Scientist: The target is an HTH gntR-type domain-containing protein from Nonomuraea, possibly just one domain of it, and the binder is an antibody Fv.

Target sequence: MSGRGTFVGPEDVPRVSRTVRPYERIAADIAQRIRAGELRPDFPIPSETTLMQQYDVAKGTVRRAVALLRGQGWVFTVEKRGSYVSQSEDWPEG

Starting design: VH: QVQLVQSGSELKKPGASVKVSCKASEYTFKNFAMNWVKQAPGQGFEWMGWITNYKGKPTYAQGFTGRFVFSLDTSVSTAYLQISSLKAEDTATYYCANLPSPSKNYWGQGTTVTVSS VL: DVVMTQTPPSLPVNPGEPASISCRSSQSVDPDDPDGYLHWYLQKPGQSPQLLIYKISNRASGVPDRFSGSGSGTDFTLKISWVEAEDVGVYFCSQETQNSSTFGGGTKLEIK

This is the structural model for those sequences.
Amino acid sequence: MSGRGTFVGPEDVPRVSRTVRPYERIAADIAQRIRAGELRPDFPIPSETTLMQQYDVAKGTVRRAVALLRGQGWVFTVEKRGSYVSQSEDWPEG
Amino acid sequence: QVQLVQSGSELKKPGASVKVSCKASEYTFKNFAMNWVKQAPGQGFEWMGWITNYKGKPTYAQGFTGRFVFSLDTSVSTAYLQISSLKAEDTATYYCANLPSPSKNYWGQGTTVTVSS
Amino acid sequence: DVVMTQTPPSLPVNPGEPASISCRSSQSVDPDDPDGYLHWYLQKPGQSPQLLIYKISNRASGVPDRFSGSGSGTDFTLKISWVEAEDVGVYFCSQETQNSSTFGGGTKLEIK
Repeated sequence: MSGRGTFVGPEDVPRVSRTVRPYERIAADIAQRIRAGELRPDFPIPSETTLMQQYDVAKGTVRRAVALLRGQGWVFTVEKRGSYVSQSEDWPEG
Repeated sequence: QVQLVQSGSELKKPGASVKVSCKASEYTFKNFAMNWVKQAPGQGFEWMGWITNYKGKPTYAQGFTGRFVFSLDTSVSTAYLQISSLKAEDTATYYCANLPSPSKNYWGQGTTVTVSS
Repeated sequence: DVVMTQTPPSLPVNPGEPASISCRSSQSVDPDDPDGYLHWYLQKPGQSPQLLIYKISNRASGVPDRFSGSGSGTDFTLKISWVEAEDVGVYFCSQETQNSSTFGGGTKLEIK
């Protein structure tokens, strides 16, 4: 996991040791489920409601986790159908 | 390519236990789940559930939540199916299967367990 | 809770003749909004199953083009344009979701 910041002024505090935010932990856990084969390419990830229940978090936290997964290449979104696991060749290394 | 080699067939008495092994030929188990499938004689297939490297917890299909235990030994690339308190209805061929996507399947050769008095 | 019903249960065919196998699902299999994907398998005598057709109509690697799949909704068909001796075995349809698979009862194809 990585965070970034800038180093200037009172409003630009230095980057400190990372704190893993809830949505980052959830995204990492979902990525692990994908890598392990529990969530497979061409199938959807669990619904927002299901993810809220599985991780005991609010909808906004789930949405941020899914957005992170999408930006990383783990999932893609099909309008009105939800988010689907990307082909394994598209997954981030590591 | 993934090849799955299962342990040999077994003849058991009711009440005994059996442990079926399924060894994958690839030396790293990455990005897959090991599924177990039952085929009773002259019948179709029943998906029993699966186990992955994710937190080591298996998932069991309805009907397979009691006497059936899946496990993995990643150091030897082997999955196990253990069936305890064997009943006559457990007589079947059991397959391990790796089903990474709709277009890719890898099946073991099957292990026949026969439960008779 | 998906139930897959195959017909016929047994299909004797002369070599060179076409064959057709039907599969009906208790729940719709819609490629645009699927609860799961429909596949066809062949289990040859003494062998493990092999994938023939995935997602209704896509032939798996190495499967001859005399095998084709079609259908929509709840009704699906596997066709063999010309049966060969190597085609004997039991054919299964299946519906696969992220977390489960359900199989039809099978159709035994035999050479007459």

What is the site like?

Colleague: It centres on a target loop from G37 to P44, which includes E38, R40, D42 and F43. Helical residues such as D29, R35 and E89 flank it, along with the strand residues R81 and Y84. Numbering is sequential along each chain rather than following an antibody scheme. Every structure and outcome here is predicted, and none is measured.

Scientist: Following heavy-chain N53->S and light-chain G36->S, how does the mutant compare with the starting design?

Colleague: It is predicted to bind better, so both substitutions carry forward. Heavy-chain residue 53 only grazes target A36 before and after, and light-chain residue 36 has no lasting contact either way. Heavy-chain S101 now rests against target P41, which suggests an indirect adjustment of the loops, though neither substitution can be singled out.

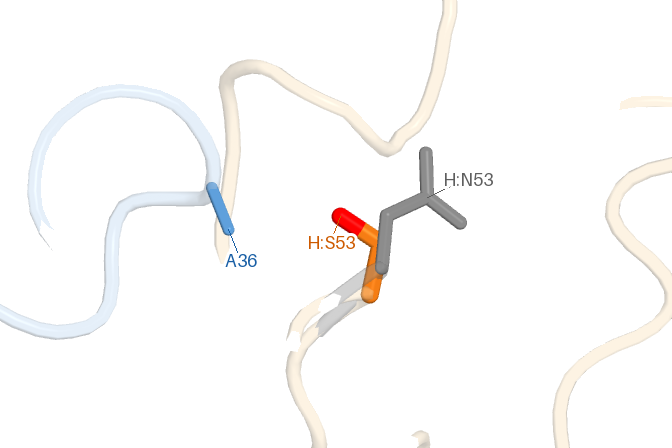
Heavy-chain N53->S beside target A36, with the old side chain gray, the new one orange and the target's residues blue. These views use one predicted model apiece and draw its polar contacts as dashes; only those that persist from model to model count as bonds in the text.

Scientist: Would you rate heavy-chain K104->M with light-chain D35->N as positive, negative or null for affinity?

Colleague: Negative, by the prediction, so neither is kept. Heavy-chain K104 forms a salt bridge with target E89 that uncharged methionine cannot replace. Heavy-chain S101 also loses target P41, and heavy-chain P102 loses target F43. Light-chain residue 35 brushes target F43 and P44 in both forms, making the lost charge pair the likelier cause.

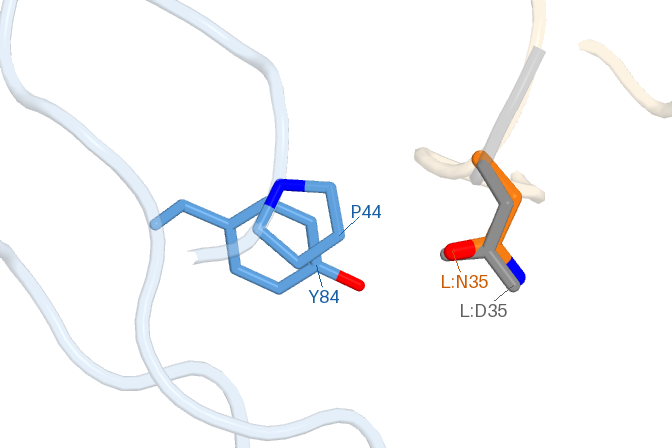
Light-chain D35->N with target P44 and Y84.

Scientist: Does heavy-chain F32->R with light-chain P34->D weaken or strengthen the association?

Colleague: It is predicted to weaken it greatly, and is dropped. Beforehand, heavy-chain F32 lightly touches target R35, A36 and G37, while light-chain P34 skims target P44, R81 and Y84. The mutant cannot be placed reliably, so its contacts are unknown. Arginine near target R35 might be repelled, but that is conjecture.

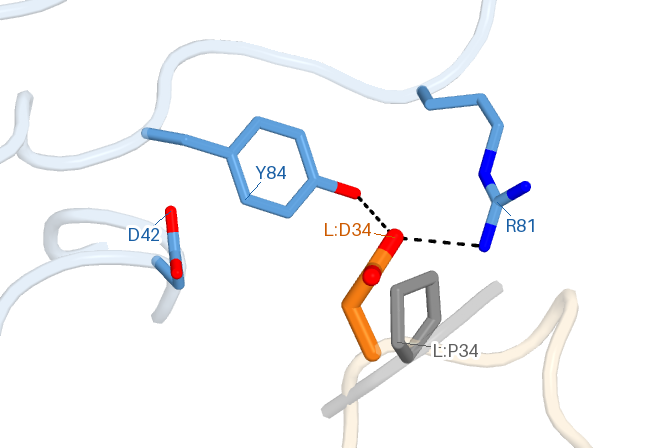
Light-chain P34->D with target D42, R81 and Y84.

Scientist: Does the mutant with heavy-chain F32->V and P102->A outperform the best design so far?

Colleague: No, it is predicted to underperform badly. Valine keeps faint contact with target A36 and G37, but alanine loses the proline ring's packing against target D42 and F43. Heavy-chain L99 loses its backbone hydrogen bond to target R40, and heavy-chain S101 leaves target P41, suggesting a loosened CDR-H3. A salt bridge gained between heavy-chain K55 and target D29 apparently cannot compensate.

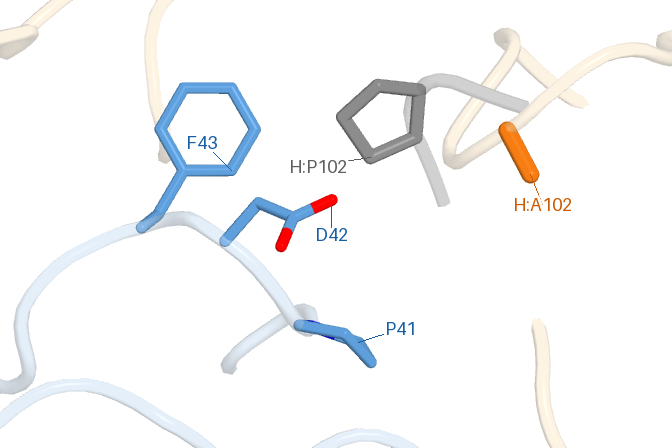
Heavy-chain P102->A with target P41, D42 and F43.

Scientist: After heavy-chain Y54->D and light-chain E96->D, how does binding compare?

Colleague: It is computed to be far worse than in the best design so far. Heavy-chain Y54 hydrogen-bonds to target D29 and lies against D29, Q32, R33 and E38. Aspartate, probably unwelcome among those acids, instead bonds to target Q32 and meets R35 and A36 in a shifted pose. The shorter light-chain D96 still touches target F43 but loses the salt bridge to R40. New contacts, including a hydrogen bond from heavy-chain Y27 to target E89, come as heavy-chain W50 and T52 leave target E38.

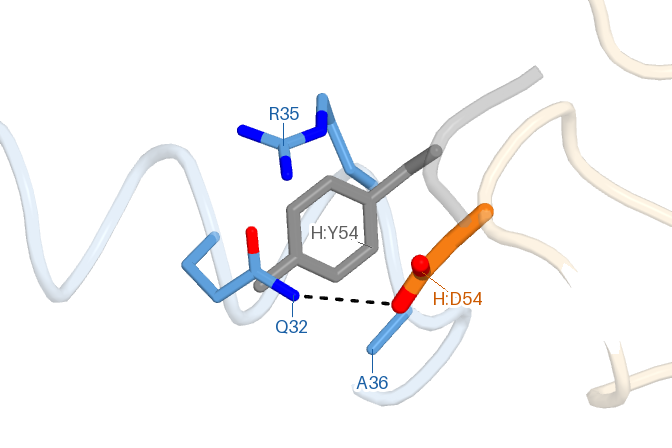
Heavy-chain Y54->D with target Q32, R35 and A36, the old binder laid onto the new pose.

Scientist: Is heavy-chain L99->K with light-chain D35->N positive, negative or null for affinity?

Colleague: Positive, the prediction says, and both join the best design so far. The contacts do not explain it: heavy-chain residue 99 keeps its backbone hydrogen bond to target R40, and light-chain residue 35 still just brushes target F43 and P44. Light-chain D35->N also appears in the poorer mutant with heavy-chain K104->M, so its own effect is unclear.

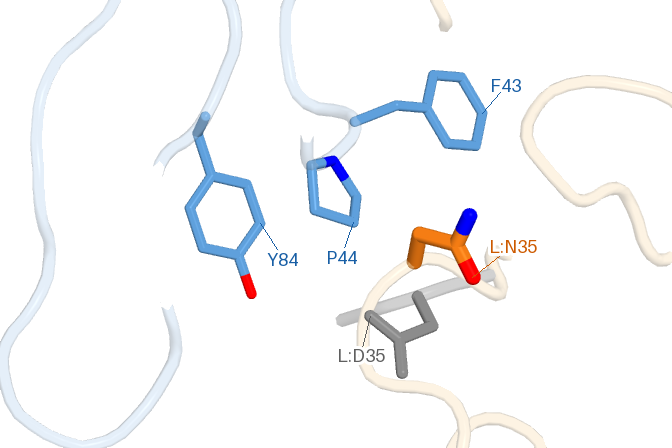
Light-chain D35->N with target F43, P44 and Y84.

Scientist: Do heavy-chain F32->Y and Y54->L weaken or strengthen the association?

Colleague: They weaken it in the model and are set aside. Heavy-chain residue 32 remains marginal, near target A36. Leucine sits against target Q32, R33, A36 and E38 but cannot hydrogen-bond to D29. Hydrophobic bulk alone may be insufficient on this polar patch.

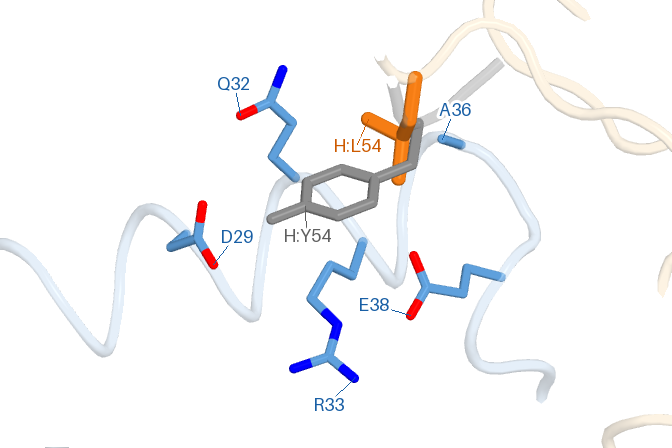
Heavy-chain Y54->L with target D29, Q32, R33, A36 and E38.

Scientist: Does heavy-chain N31->L with light-chain Q98->I outperform the best design so far?

Colleague: No, it is expected to underperform. Heavy-chain N31 lies against target R35 and A36, with a backbone-to-backbone hydrogen bond to R35, whereas leucine makes no stable contact. Light-chain I98 retains packing with target L39 and F43 and its own backbone bond to R40. It loses glutamine's packing on target R40 and hydrogen bonds to the backbone of R40 and P44, which a hydrocarbon side chain cannot make. Either substitution could be responsible.

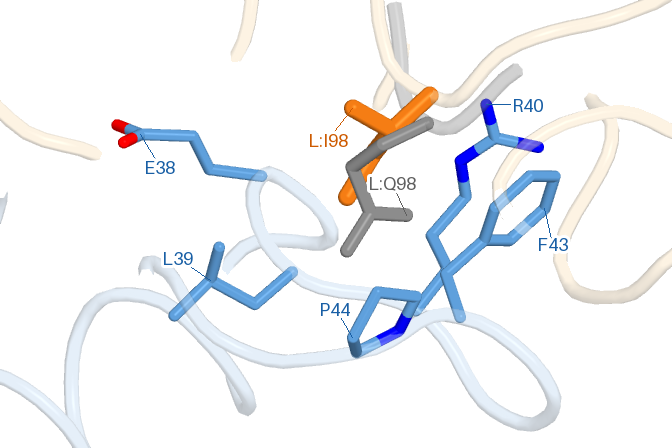
Light-chain Q98->I with target E38, L39, R40, F43 and P44.

Scientist: With heavy-chain A33->I and light-chain E96->R, how does the binder compare?

Colleague: Its predicted binding is far worse than that of the best design so far. No dependable pose emerges, so only the old contacts offer clues. Light-chain E96 pairs with target R40 and leans on F43, and arginine there would plausibly set positive charge against positive. Heavy-chain A33 grazes target G37, where branched isoleucine might also lack room.

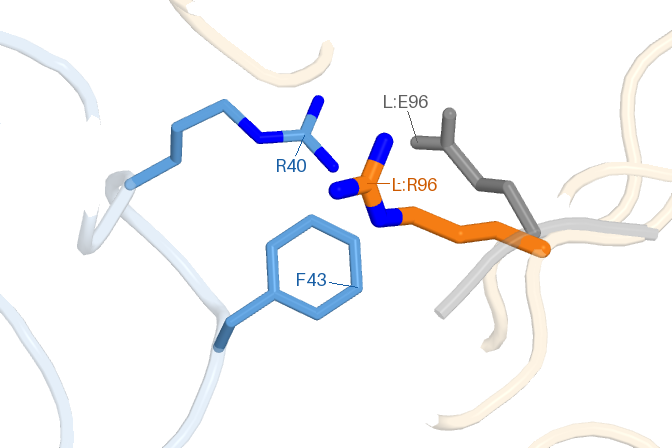
Light-chain E96->R with target R40 and F43, the mutant laid onto the earlier design's pose.

Scientist: How would you rate heavy-chain P102->G with light-chain T97->S for affinity?

Colleague: Most likely negative, as modelled, so neither stays. Glycine trades proline's packing against target D42 and F43 for a backbone hydrogen bond to D42. Light-chain S97 preserves the backbone bond to target R40, and light-chain Q98 gains a hydrogen bond to that arginine. The proline's surface and rigidity may be worth more than these new bonds.

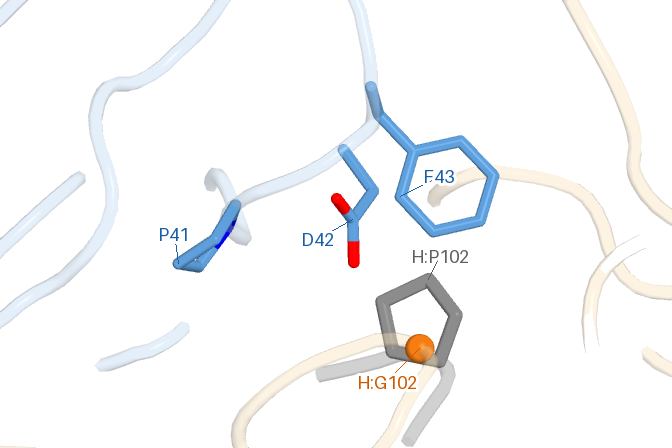
Heavy-chain P102->G with target P41, D42 and F43.

Scientist: Does heavy-chain Y54->Q with light-chain K55->Q weaken or strengthen the association?

Colleague: It weakens the predicted association sharply, and is discarded. Heavy-chain Q54 rests only on target R33, losing tyrosine's broad coverage and its bond to D29. Light-chain K55 lies against target D42 and forms a salt bridge with it, while neutral glutamine hardly reaches it. Both losses plausibly contribute.

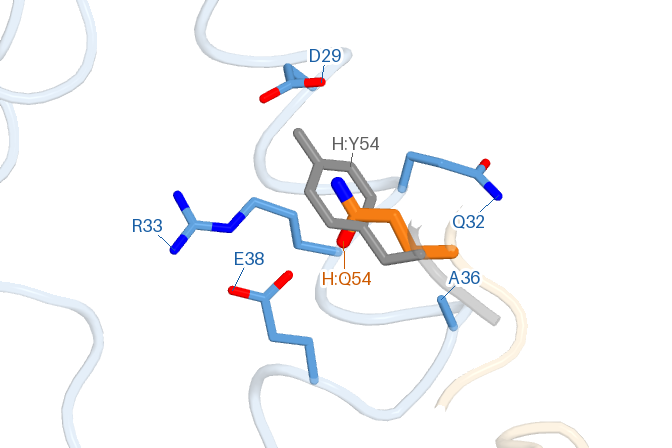
Heavy-chain Y54->Q with target D29, Q32, R33, A36 and E38.

Scientist: Does the mutant with light-chain P34->G and Y37->F outperform the best design so far?

Colleague: Yes, it is predicted to outperform it, and both substitutions are kept. Phenylalanine gives up tyrosine's hydrogen bond to the backbone of target D42 but still covers D42 and F43. Light-chain residue 34 goes from skimming target R81 and Y84 to skimming D42, F43, P44 and Y84. Light-chain D33 gains a backbone hydrogen bond to target Y84, and light-chain Q98 a bond to target R40. Some packing goes, that of heavy-chain P102 on target F43 and light-chain K55 on target D42. Glycine may let CDR-L1 settle differently, but the result belongs to the pair.

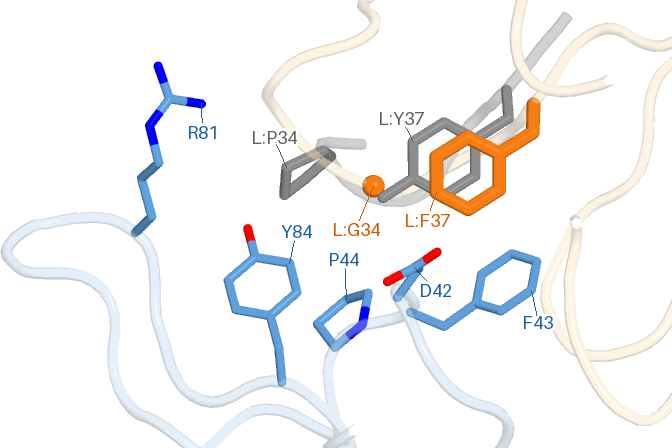
Light-chain Y37->F and P34->G with target D42, F43, P44, R81 and Y84.

Scientist: Following light-chain D32->E and F37->S, how does binding compare?

Colleague: It is predicted to be worse than in the best design so far. The longer glutamate replaces a backbone hydrogen bond to target R81 with a salt bridge. Small serine, however, scarcely touches target F43, where the ring covers both D42 and F43, and light-chain Q98 loses its added bond to target R40. Losing the aromatic packing probably outweighs the new charge pair.

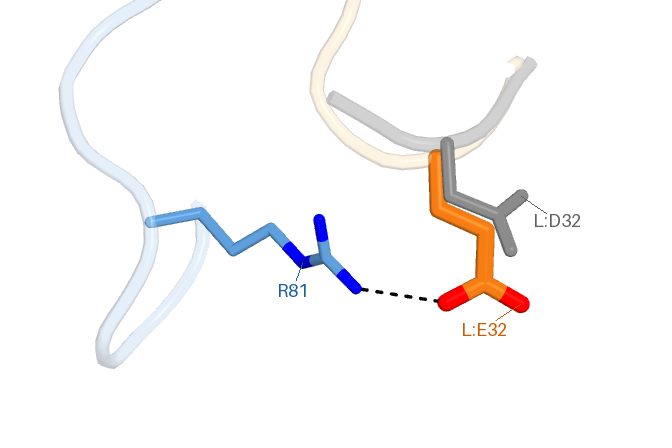
Light-chain D32->E with target R81.

Scientist: Are heavy-chain F29->L and Y54->H together positive, negative or null for affinity?

Colleague: Null, most likely, by the prediction, so the best design so far stands. Heavy-chain residue 29 has no persistent target contact in either form. Histidine keeps the hydrogen bond to target D29 and packing with D29, Q32 and R33, though not E38. Heavy-chain K55 gains a salt bridge to target D29, and heavy-chain P102 regains target F43. Another hydrogen-bonding ring seems able to stand in for tyrosine.

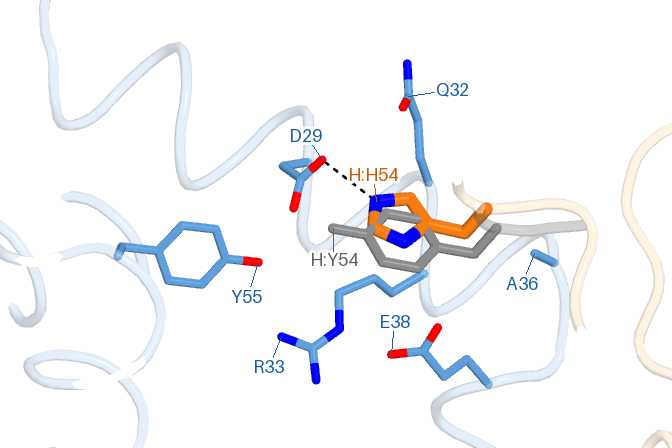
Heavy-chain Y54->H with target D29, Q32, R33, A36, E38 and Y55.

Scientist: Do heavy-chain N31->S and P102->G weaken or strengthen the association?

Colleague: They are computed to weaken it, and are not kept. Heavy-chain residue 31 moves its packing from target R35 to W91. Glycine gives up proline's packing on target D42 for backbone hydrogen bonds to P41 and D42. Heavy-chain W50 gains packing on target R40, as does light-chain K55 on target D42. Again, added bonds may not repay the loss of proline, although the serine could share the blame.

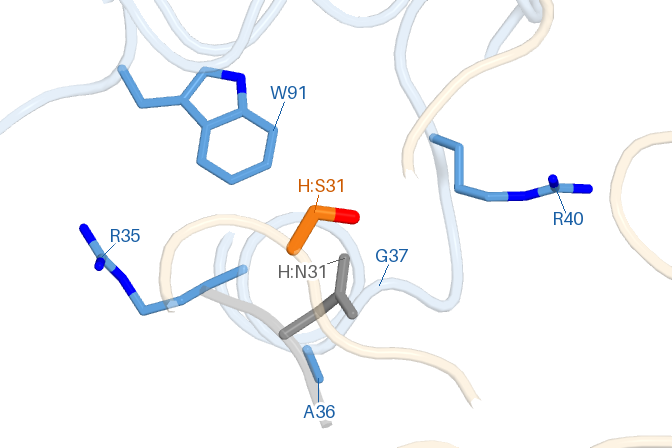
Heavy-chain N31->S with target R35, A36, G37, R40 and W91.

Scientist: Which design is best overall?

Colleague: The one carrying heavy-chain N53->S and L99->K with light-chain P34->G, D35->N, G36->S and Y37->F. It is predicted to bind far better than the start, with a confidently modelled interface.

Final design: VH: QVQLVQSGSELKKPGASVKVSCKASEYTFKNFAMNWVKQAPGQGFEWMGWITSYKGKPTYAQGFTGRFVFSLDTSVSTAYLQISSLKAEDTATYYCANKPSPSKNYWGQGTTVTVSS VL: DVVMTQTPPSLPVNPGEPASISCRSSQSVDPDDGNSFLHWYLQKPGQSPQLLIYKISNRASGVPDRFSGSGSGTDFTLKISWVEAEDVGVYFCSQETQNSSTFGGGTKLEIK

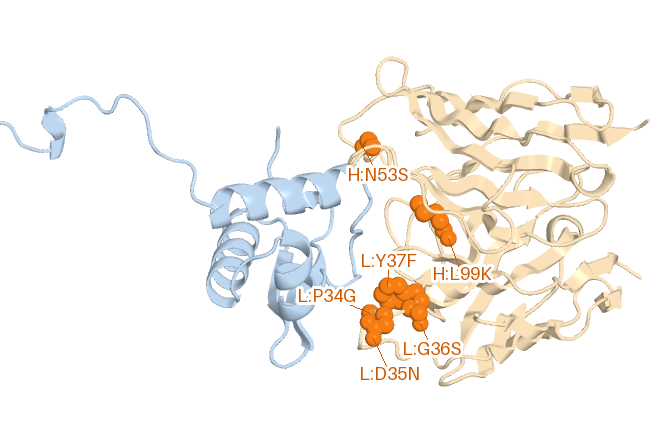
The whole final complex, with the target pale blue, the binder pale orange and side chains that differ from the start as orange spheres.

Scientist: So what does this target want from a binder?

Colleague: Since the substitutions come in pairs, each preference is an inference. The predictions favor surrounding target R40 with a long acidic side chain at light-chain 96, a hydrogen-bonding amide at light-chain 98, and backbone bonds from heavy-chain 99 and light-chain 97. Around target D42 and F43 they favor an aromatic ring at light-chain 37, with no need for a hydroxyl, and proline at heavy-chain 102. Lysines at light-chain 55 and heavy-chain 104 suit target D42 and E89 respectively.

Along the target helix, they favor a ring at heavy-chain 54 that can hydrogen-bond to target D29, either tyrosine or histidine, with asparagine and phenylalanine retained at heavy-chain 31 and 32. Room for change lies mostly at lightly engaged loop positions, such as light-chain 34 to 36. What they disfavor is shortening, neutralizing or reversing the charged partners, replacing hydrogen-bonding side chains with aliphatic ones, and giving up ring packing for an extra polar contact.